The target was a YkuS family protein from Clostridia.

Target sequence: MKKTIAVDDSLSNVKELLKERGYAVTRIGDNRADAIVVNGLDDNFSGIEDTTFNIPVVNAEGKTVLQVLEELEGKL

Starting minibinder: SINIEVTAPKSEVGKALEAIRKLLKERYGLDVPPVKPEEYAAYVDRQEANGKIVNFYIIRRKKKPTANIYVVIDN

This is the structural model for those sequences.
Amino acid sequence: MKKTIAVDDSLSNVKELLKERGYAVTRIGDNRADAIVVNGLDDNFSGIEDTTFNIPVVNAEGKTVLQVLEELEGKL
Amino acid sequence: SINIEVTAPKSEVGKALEAIRKLLKERYGLDVPPVKPEEYAAYVDRQEANGKIVNFYIIRRKKKPTANIYVVIDN
Repeated sequence: MKKTIAVDDSLSNVKELLKERGYAVTRIGDNRADAIVVNGLDDNFSGIEDTTFNIPVVNAEGKTVLQVLEELEGKL
Repeated sequence: SINIEVTAPKSEVGKALEAIRKLLKERYGLDVPPVKPEEYAAYVDRQEANGKIVNFYIIRRKKKPTANIYVVIDN
């Protein structure tokens, strides 16, 4: 079964690579997703994210598209 | 699917989550646990058994004063 990845709209190269690798790609919040790729995640903020997240999140900031793919696949 | 997206100031995410929890209970009959880490596993197990809420997460971005809360419900 193919995984569905929610990706920030601005990350065109990530979306293209994921589609090439056989993933379904969706906008954040639009559909069920197995993981999220976001540009510029604020991961130093404490809150309820630890209690309500049910899928992995990858921050794409400062990474190549291949680094993002490698990190994503390690979390899937 | 039913998609809920709420934008709230980062300092007010707790208030927004309380409103969403009330809506989920009243409108959809879904019990979302309190935001305590020790209760998270029971919440995930219950949602998987019910098959209703398929995604529930918060996105905070470095350069934004607000956060977005996303709930995806399988109907």

Nothing was measured at the bench: all structures and changes in binding described here were computed predictions.

The first step, R61Y, made the modelled interaction much weaker than that of the starting design, which served as the template. In a binder loop, Arg61 had formed a salt bridge with target Asp8 and a hydrogen bond to the backbone of target Asn39. With tyrosine there, the binder could not be placed reliably, perhaps because a neutral ring could not replace the charge pair.

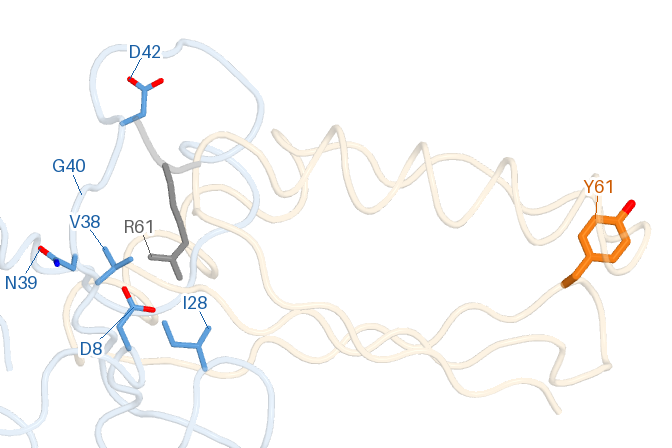
R61Y laid onto the template's pose, with the old side chain gray, the new one orange and target residues, including Asp8 and Asn39, blue. Only one of the repeated predictions is pictured each time, with dashes for its possible hydrogen bonds; the text counts only contacts that most of the models share.

F56N, in the binder's third strand, also weakened the predicted interaction greatly. Phe56 had only grazed target Thr52 and Phe53, yet the variant had no dependable pose. Such light contacts did not explain the loss; the ring may have supported the binder's own fold.

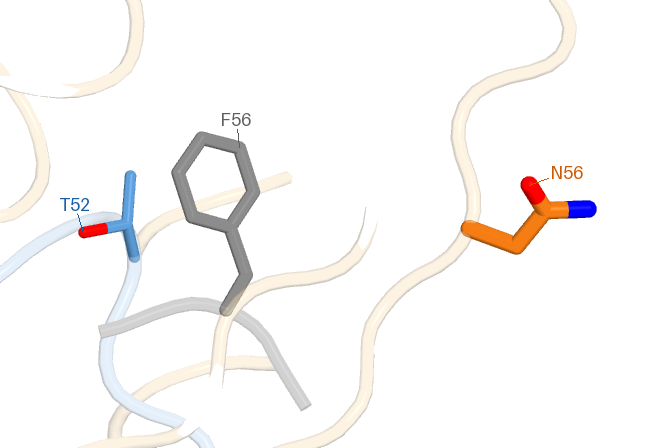
F56N overlaid on the template's pose, beside target Thr52.

With V54N, in the same strand, the computed interaction became far weaker. Binder Val54 had scarcely reached target Asn54, and the variant's position was uncertain. Valine's branched side chain suits a strand better than asparagine does, so the cause may have been structural.

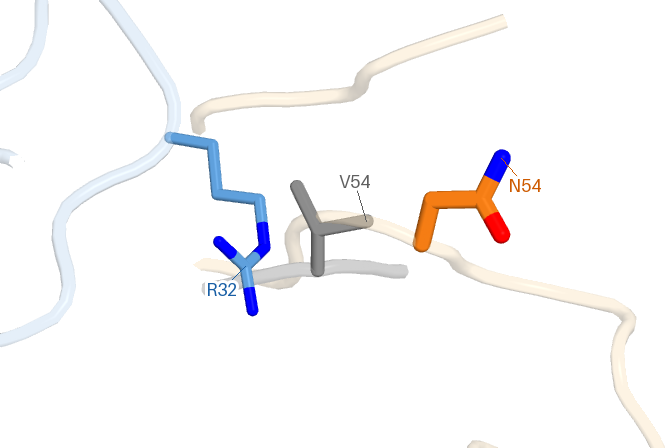
V54N overlaid on the template's pose, with target Arg32.

R60L left the modelled interaction about as strong as before and was not kept. Leucine gave up this third-strand position's salt bridge to target Glu49 but preserved its backbone hydrogen bond with Asp42 and its packing against Phe45. The pose shifted: among other changes, binder Tyr40 moved from target Phe53 to Ser46 and Glu49, and binder Ala41 met target Leu41. The salt bridge seemed dispensable, or was offset by these new contacts.

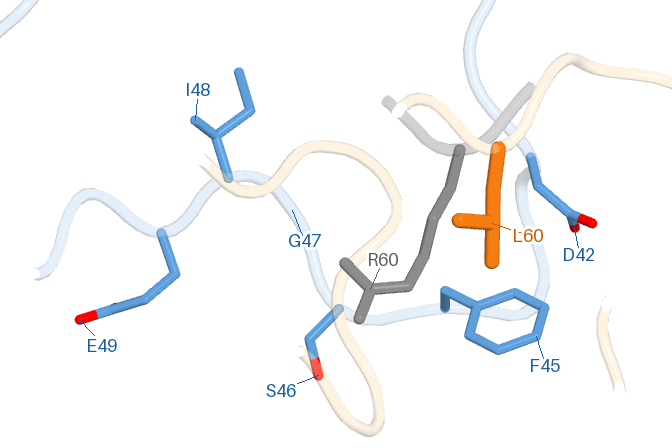
R60L among target Asp42, Phe45 and Glu49.

A much weaker predicted interaction followed F56H. The faint contacts of binder Phe56 with target Thr52 and Phe53 again gave way to an uncertain placement. Since histidine is aromatic, this step and F56N together suggested a need for a large hydrophobic side chain rather than just any ring.

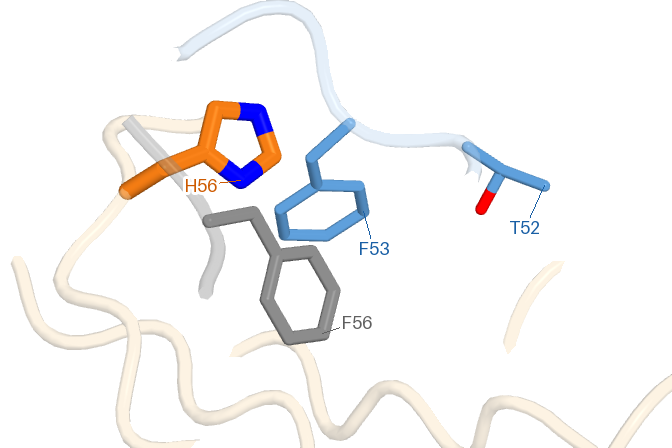
F56H near target Thr52 and Phe53.

V54Q sharply weakened the modelled interaction. As with asparagine, no trustworthy pose emerged, and the marginal contact with target Asn54 offered little explanation. Both substitutions put a polar amide in place of a compact hydrophobic group, which may have unsettled the binder's strand.

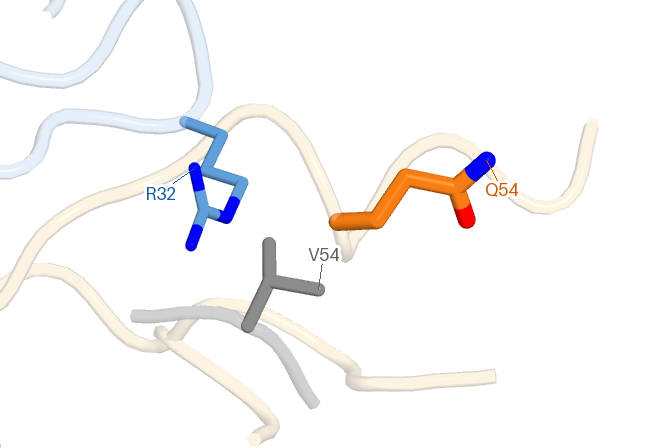
V54Q superposed on the template's pose, with target Arg32.

The computed interaction was essentially unchanged by I58M, and the template stayed as it was. Binder Ile58, in the third strand, had rested against target Phe53, whereas methionine found no lasting partner. Binder Lys10 also lost its packing against target Phe45. Neither contact appeared essential.

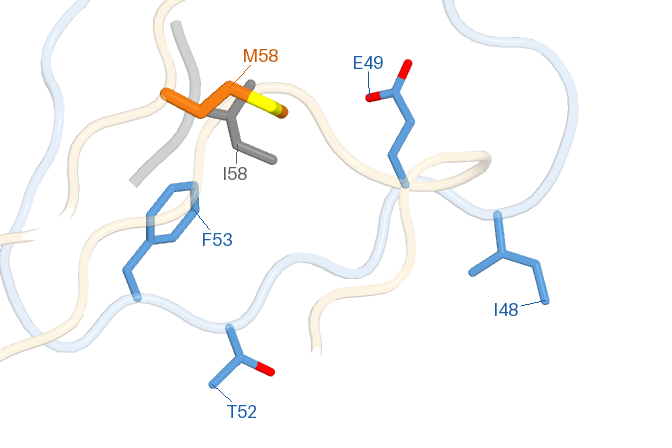
I58M with target Ile48, Glu49, Thr52 and Phe53.

R61H left the predicted interaction far weaker. In place of arginine's links to target Asp8 and Asn39, there was no well-defined binding arrangement. Histidine is shorter and mostly neutral, so this step agreed with R61Y in suggesting that the site needed a long, positively charged side chain.

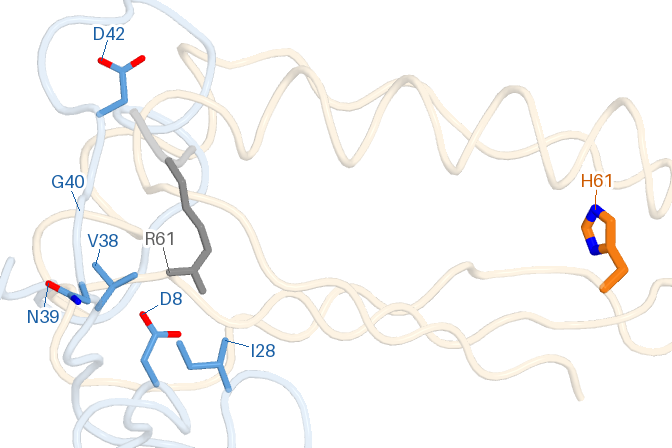
R61H laid onto the template's pose, near target Asp8, Asn39 and Asp42.

E39H strengthened the modelled interaction, and the variant became the template. Binder Glu39, in a loop, had made no persistent target contact; histidine brushed target Ser46. The pose shifted, with binder Tyr57 taking over from Asn55 in hydrogen bonding to the backbone of target Ala33. Binder Asn55 also left target Arg32, and binder Tyr40 left target Phe53. Removing a negative charge near an acidic stretch of the target may have favored this arrangement, since histidine's own contact seemed too slight to account for the gain.

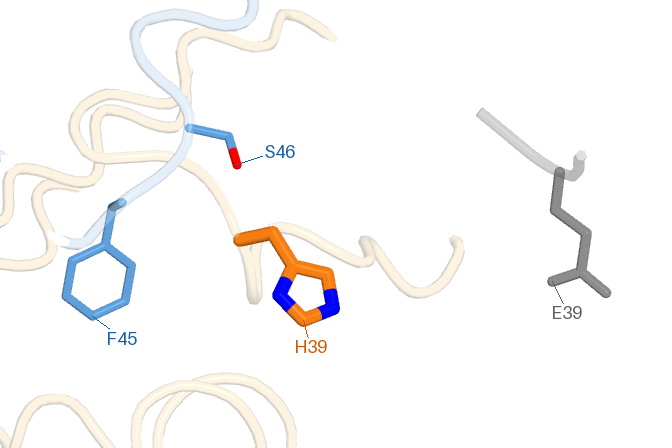
E39H beside target Phe45 and Ser46, with the old binder laid onto the new pose.

On this template, R60P made the computed interaction much weaker. Proline retained the backbone hydrogen bond with target Asp42 and the contact with Phe45, and added packing against Leu41 and Asp42. Elsewhere, however, binder Lys62 lost its backbone hydrogen bond with target Gly40, and binder Asn3 lost its bonds to target Gly29 and Asp30. Because leucine had been tolerated earlier, proline's constraint on the strand was a likelier cause than the missing charge.

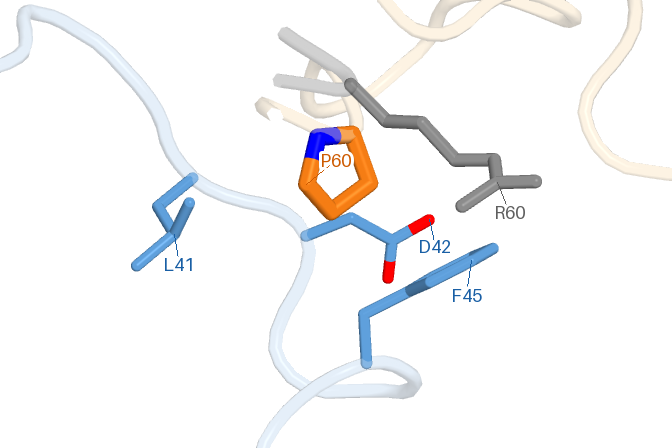
R60P against target Leu41, Asp42 and Phe45.

Y43I made no appreciable difference to the modelled interaction and was set aside. Tyr43, in the binder's second strand, had lacked a steady target partner, and isoleucine only skimmed target Asn54. Both residues suit strands, which may explain the tolerance.

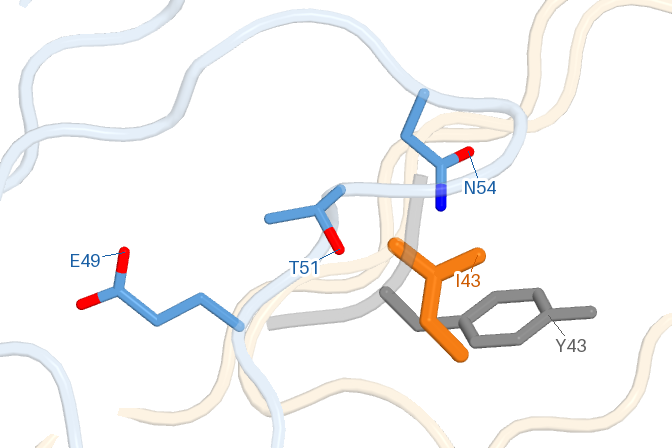
Y43I with target Glu49, Thr51 and Asn54.

The predicted interaction weakened greatly with A41I. Binder Ala41, in the loop before the second strand, had lightly touched target Phe45 and Ser46. Isoleucine pressed against target Leu41, Asp42 and Phe45, while binder Lys10 lost its contact with that phenylalanine. The added packing may have reflected crowding at a spot where the two chains needed to approach closely.

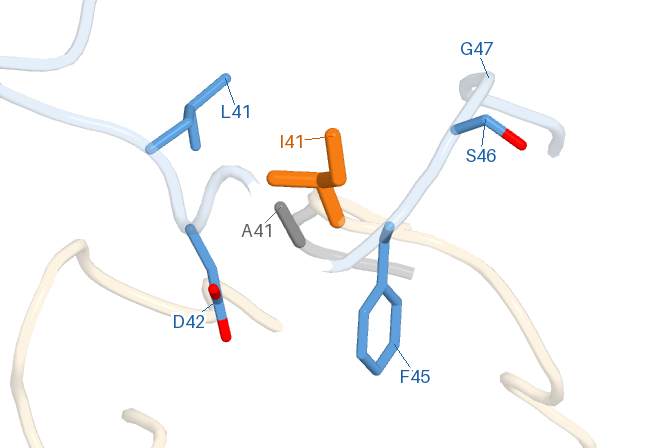
A41I among target Leu41, Asp42, Phe45 and Ser46.

I53T gave a stronger modelled interaction and joined E39H in the template. Neither isoleucine nor threonine at this third-strand position made steady contact with the target. Elsewhere, binder Val44 gained packing against target Asp50 and a hydrogen bond from its backbone to target Thr51. Binder Lys10 settled against target Asp42, although binder Lys62 lost its backbone bond with target Gly40. The benefit was presumably indirect, perhaps through better seating of the second strand.

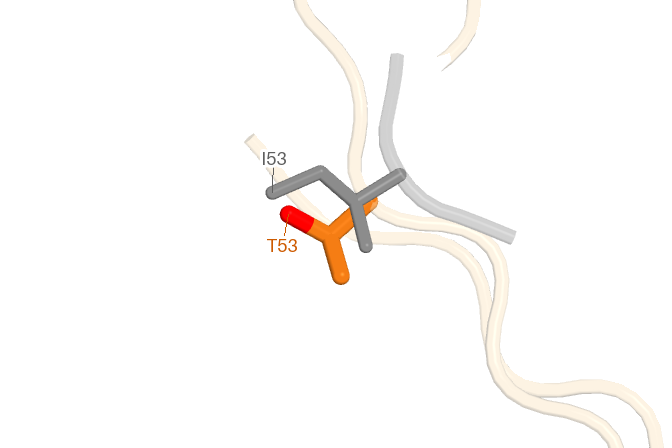
I53T, with no target residue near enough to be drawn.

Reversing a second-strand charge with R46E made the computed interaction far weaker. Despite their like charges, binder Arg46 had lain against target Arg32, and it had also hydrogen bonded to the backbone of target Ala33. Glutamate formed no salt bridge or other lasting contact. The pose shifted, and binder His39 and Tyr40 lost contacts with target Ser46. Arginine's reach and ability to donate hydrogen bonds apparently outweighed the repulsion.

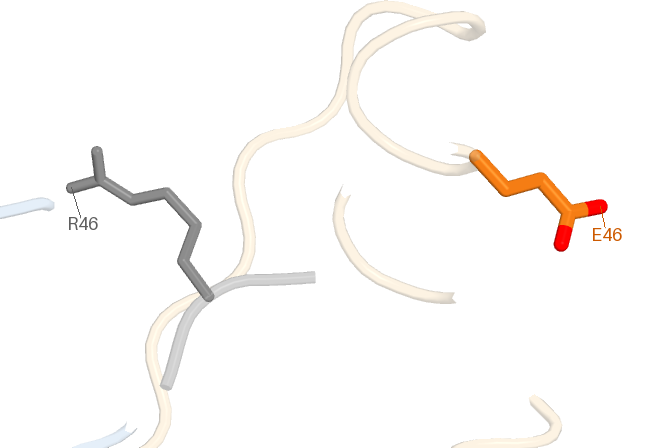
R46E with the old binder laid onto the new pose and no target residue close enough to show.

V72H, in the binder's fourth strand, weakened the predicted interaction. Valine had sat against target Gly29 and Asn31; histidine lay along target Asp30, Asn31 and Arg32, hydrogen bonding to the backbones of Asp30 and Arg32. Binder Asn3 meanwhile lost its own bond to target Asp30. The new bonds may not have repaid that loss and the cost of stripping water from a polar ring.

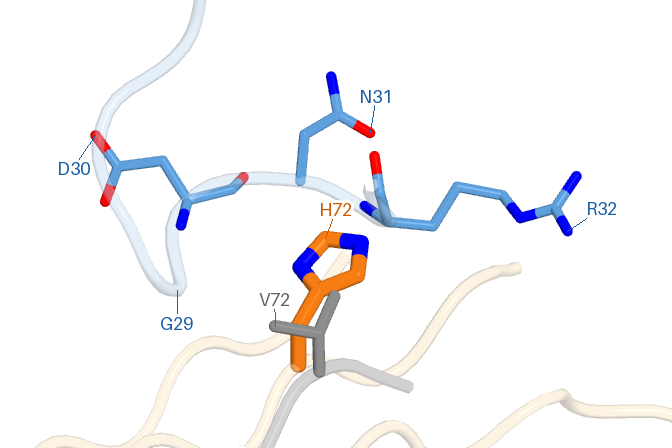
V72H beside target Gly29, Asp30, Asn31 and Arg32.

The modelled interaction also became weaker with E38S. In this binder loop, glutamate's glancing contact with target Phe45 was exchanged for an equally faint one between serine and target Glu49. These contacts did not explain the result.

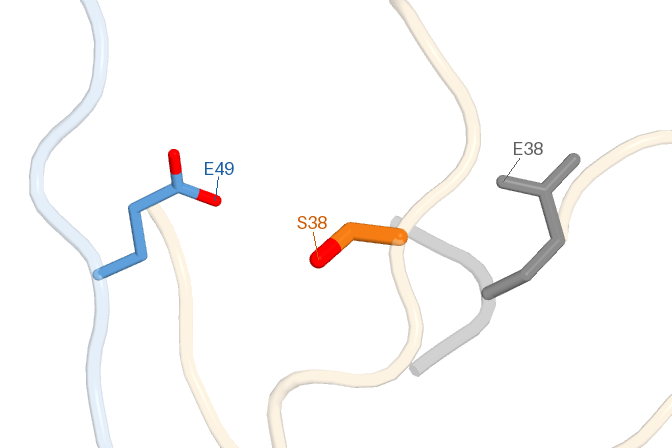
E38S near target Glu49.

The best design was therefore E39H+I53T, with a confidently predicted interface and a modelled interaction much stronger than at the start.

Final sequence: SINIEVTAPKSEVGKALEAIRKLLKERYGLDVPPVKPEHYAAYVDRQEANGKTVNFYIIRRKKKPTANIYVVIDN

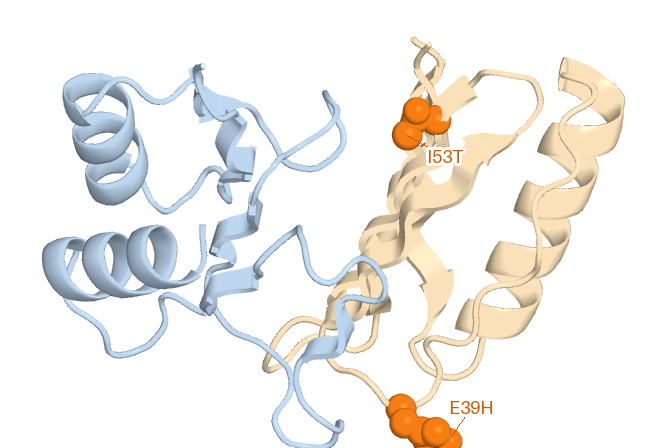
The whole final complex, with the target pale blue, the binder pale orange and the side chains changed by E39H+I53T as orange spheres.

For this target, the predictions favored a binder that paired backbone with backbone. Binder His39, Ala41, Ala42 and Val44 hydrogen bonded along the target stretch from Ser46 to Thr51, and binder Arg60 paired with target Asp42. Positive side chains met the target's acids: binder Arg61 with target Asp8, binder Lys10 with target Asp42, and binder Lys62 with target Asp43 and Glu61. Binder Arg46 reached the backbone of target Ala33, while the binder's aromatic and aliphatic Tyr57, Ile59, Tyr70 and Val72 covered target Ile28, Gly29, Asn31, Ile36 and Val38.

Within the binder, the predictions favored arginine at 46 and 61, a small residue at 41, valine at 72, glutamate at 38, histidine at 39 and threonine at 53. They also favored keeping hydrophobic Val54 and Phe56, although these hardly met the target. Isoleucine at 43, methionine at 58 and leucine at 60 were tolerated without benefit. The changes predicted to be most worth avoiding were polar residues at 54 or 56, bulk at 41, proline at 60 and replacement of Arg46 or Arg61.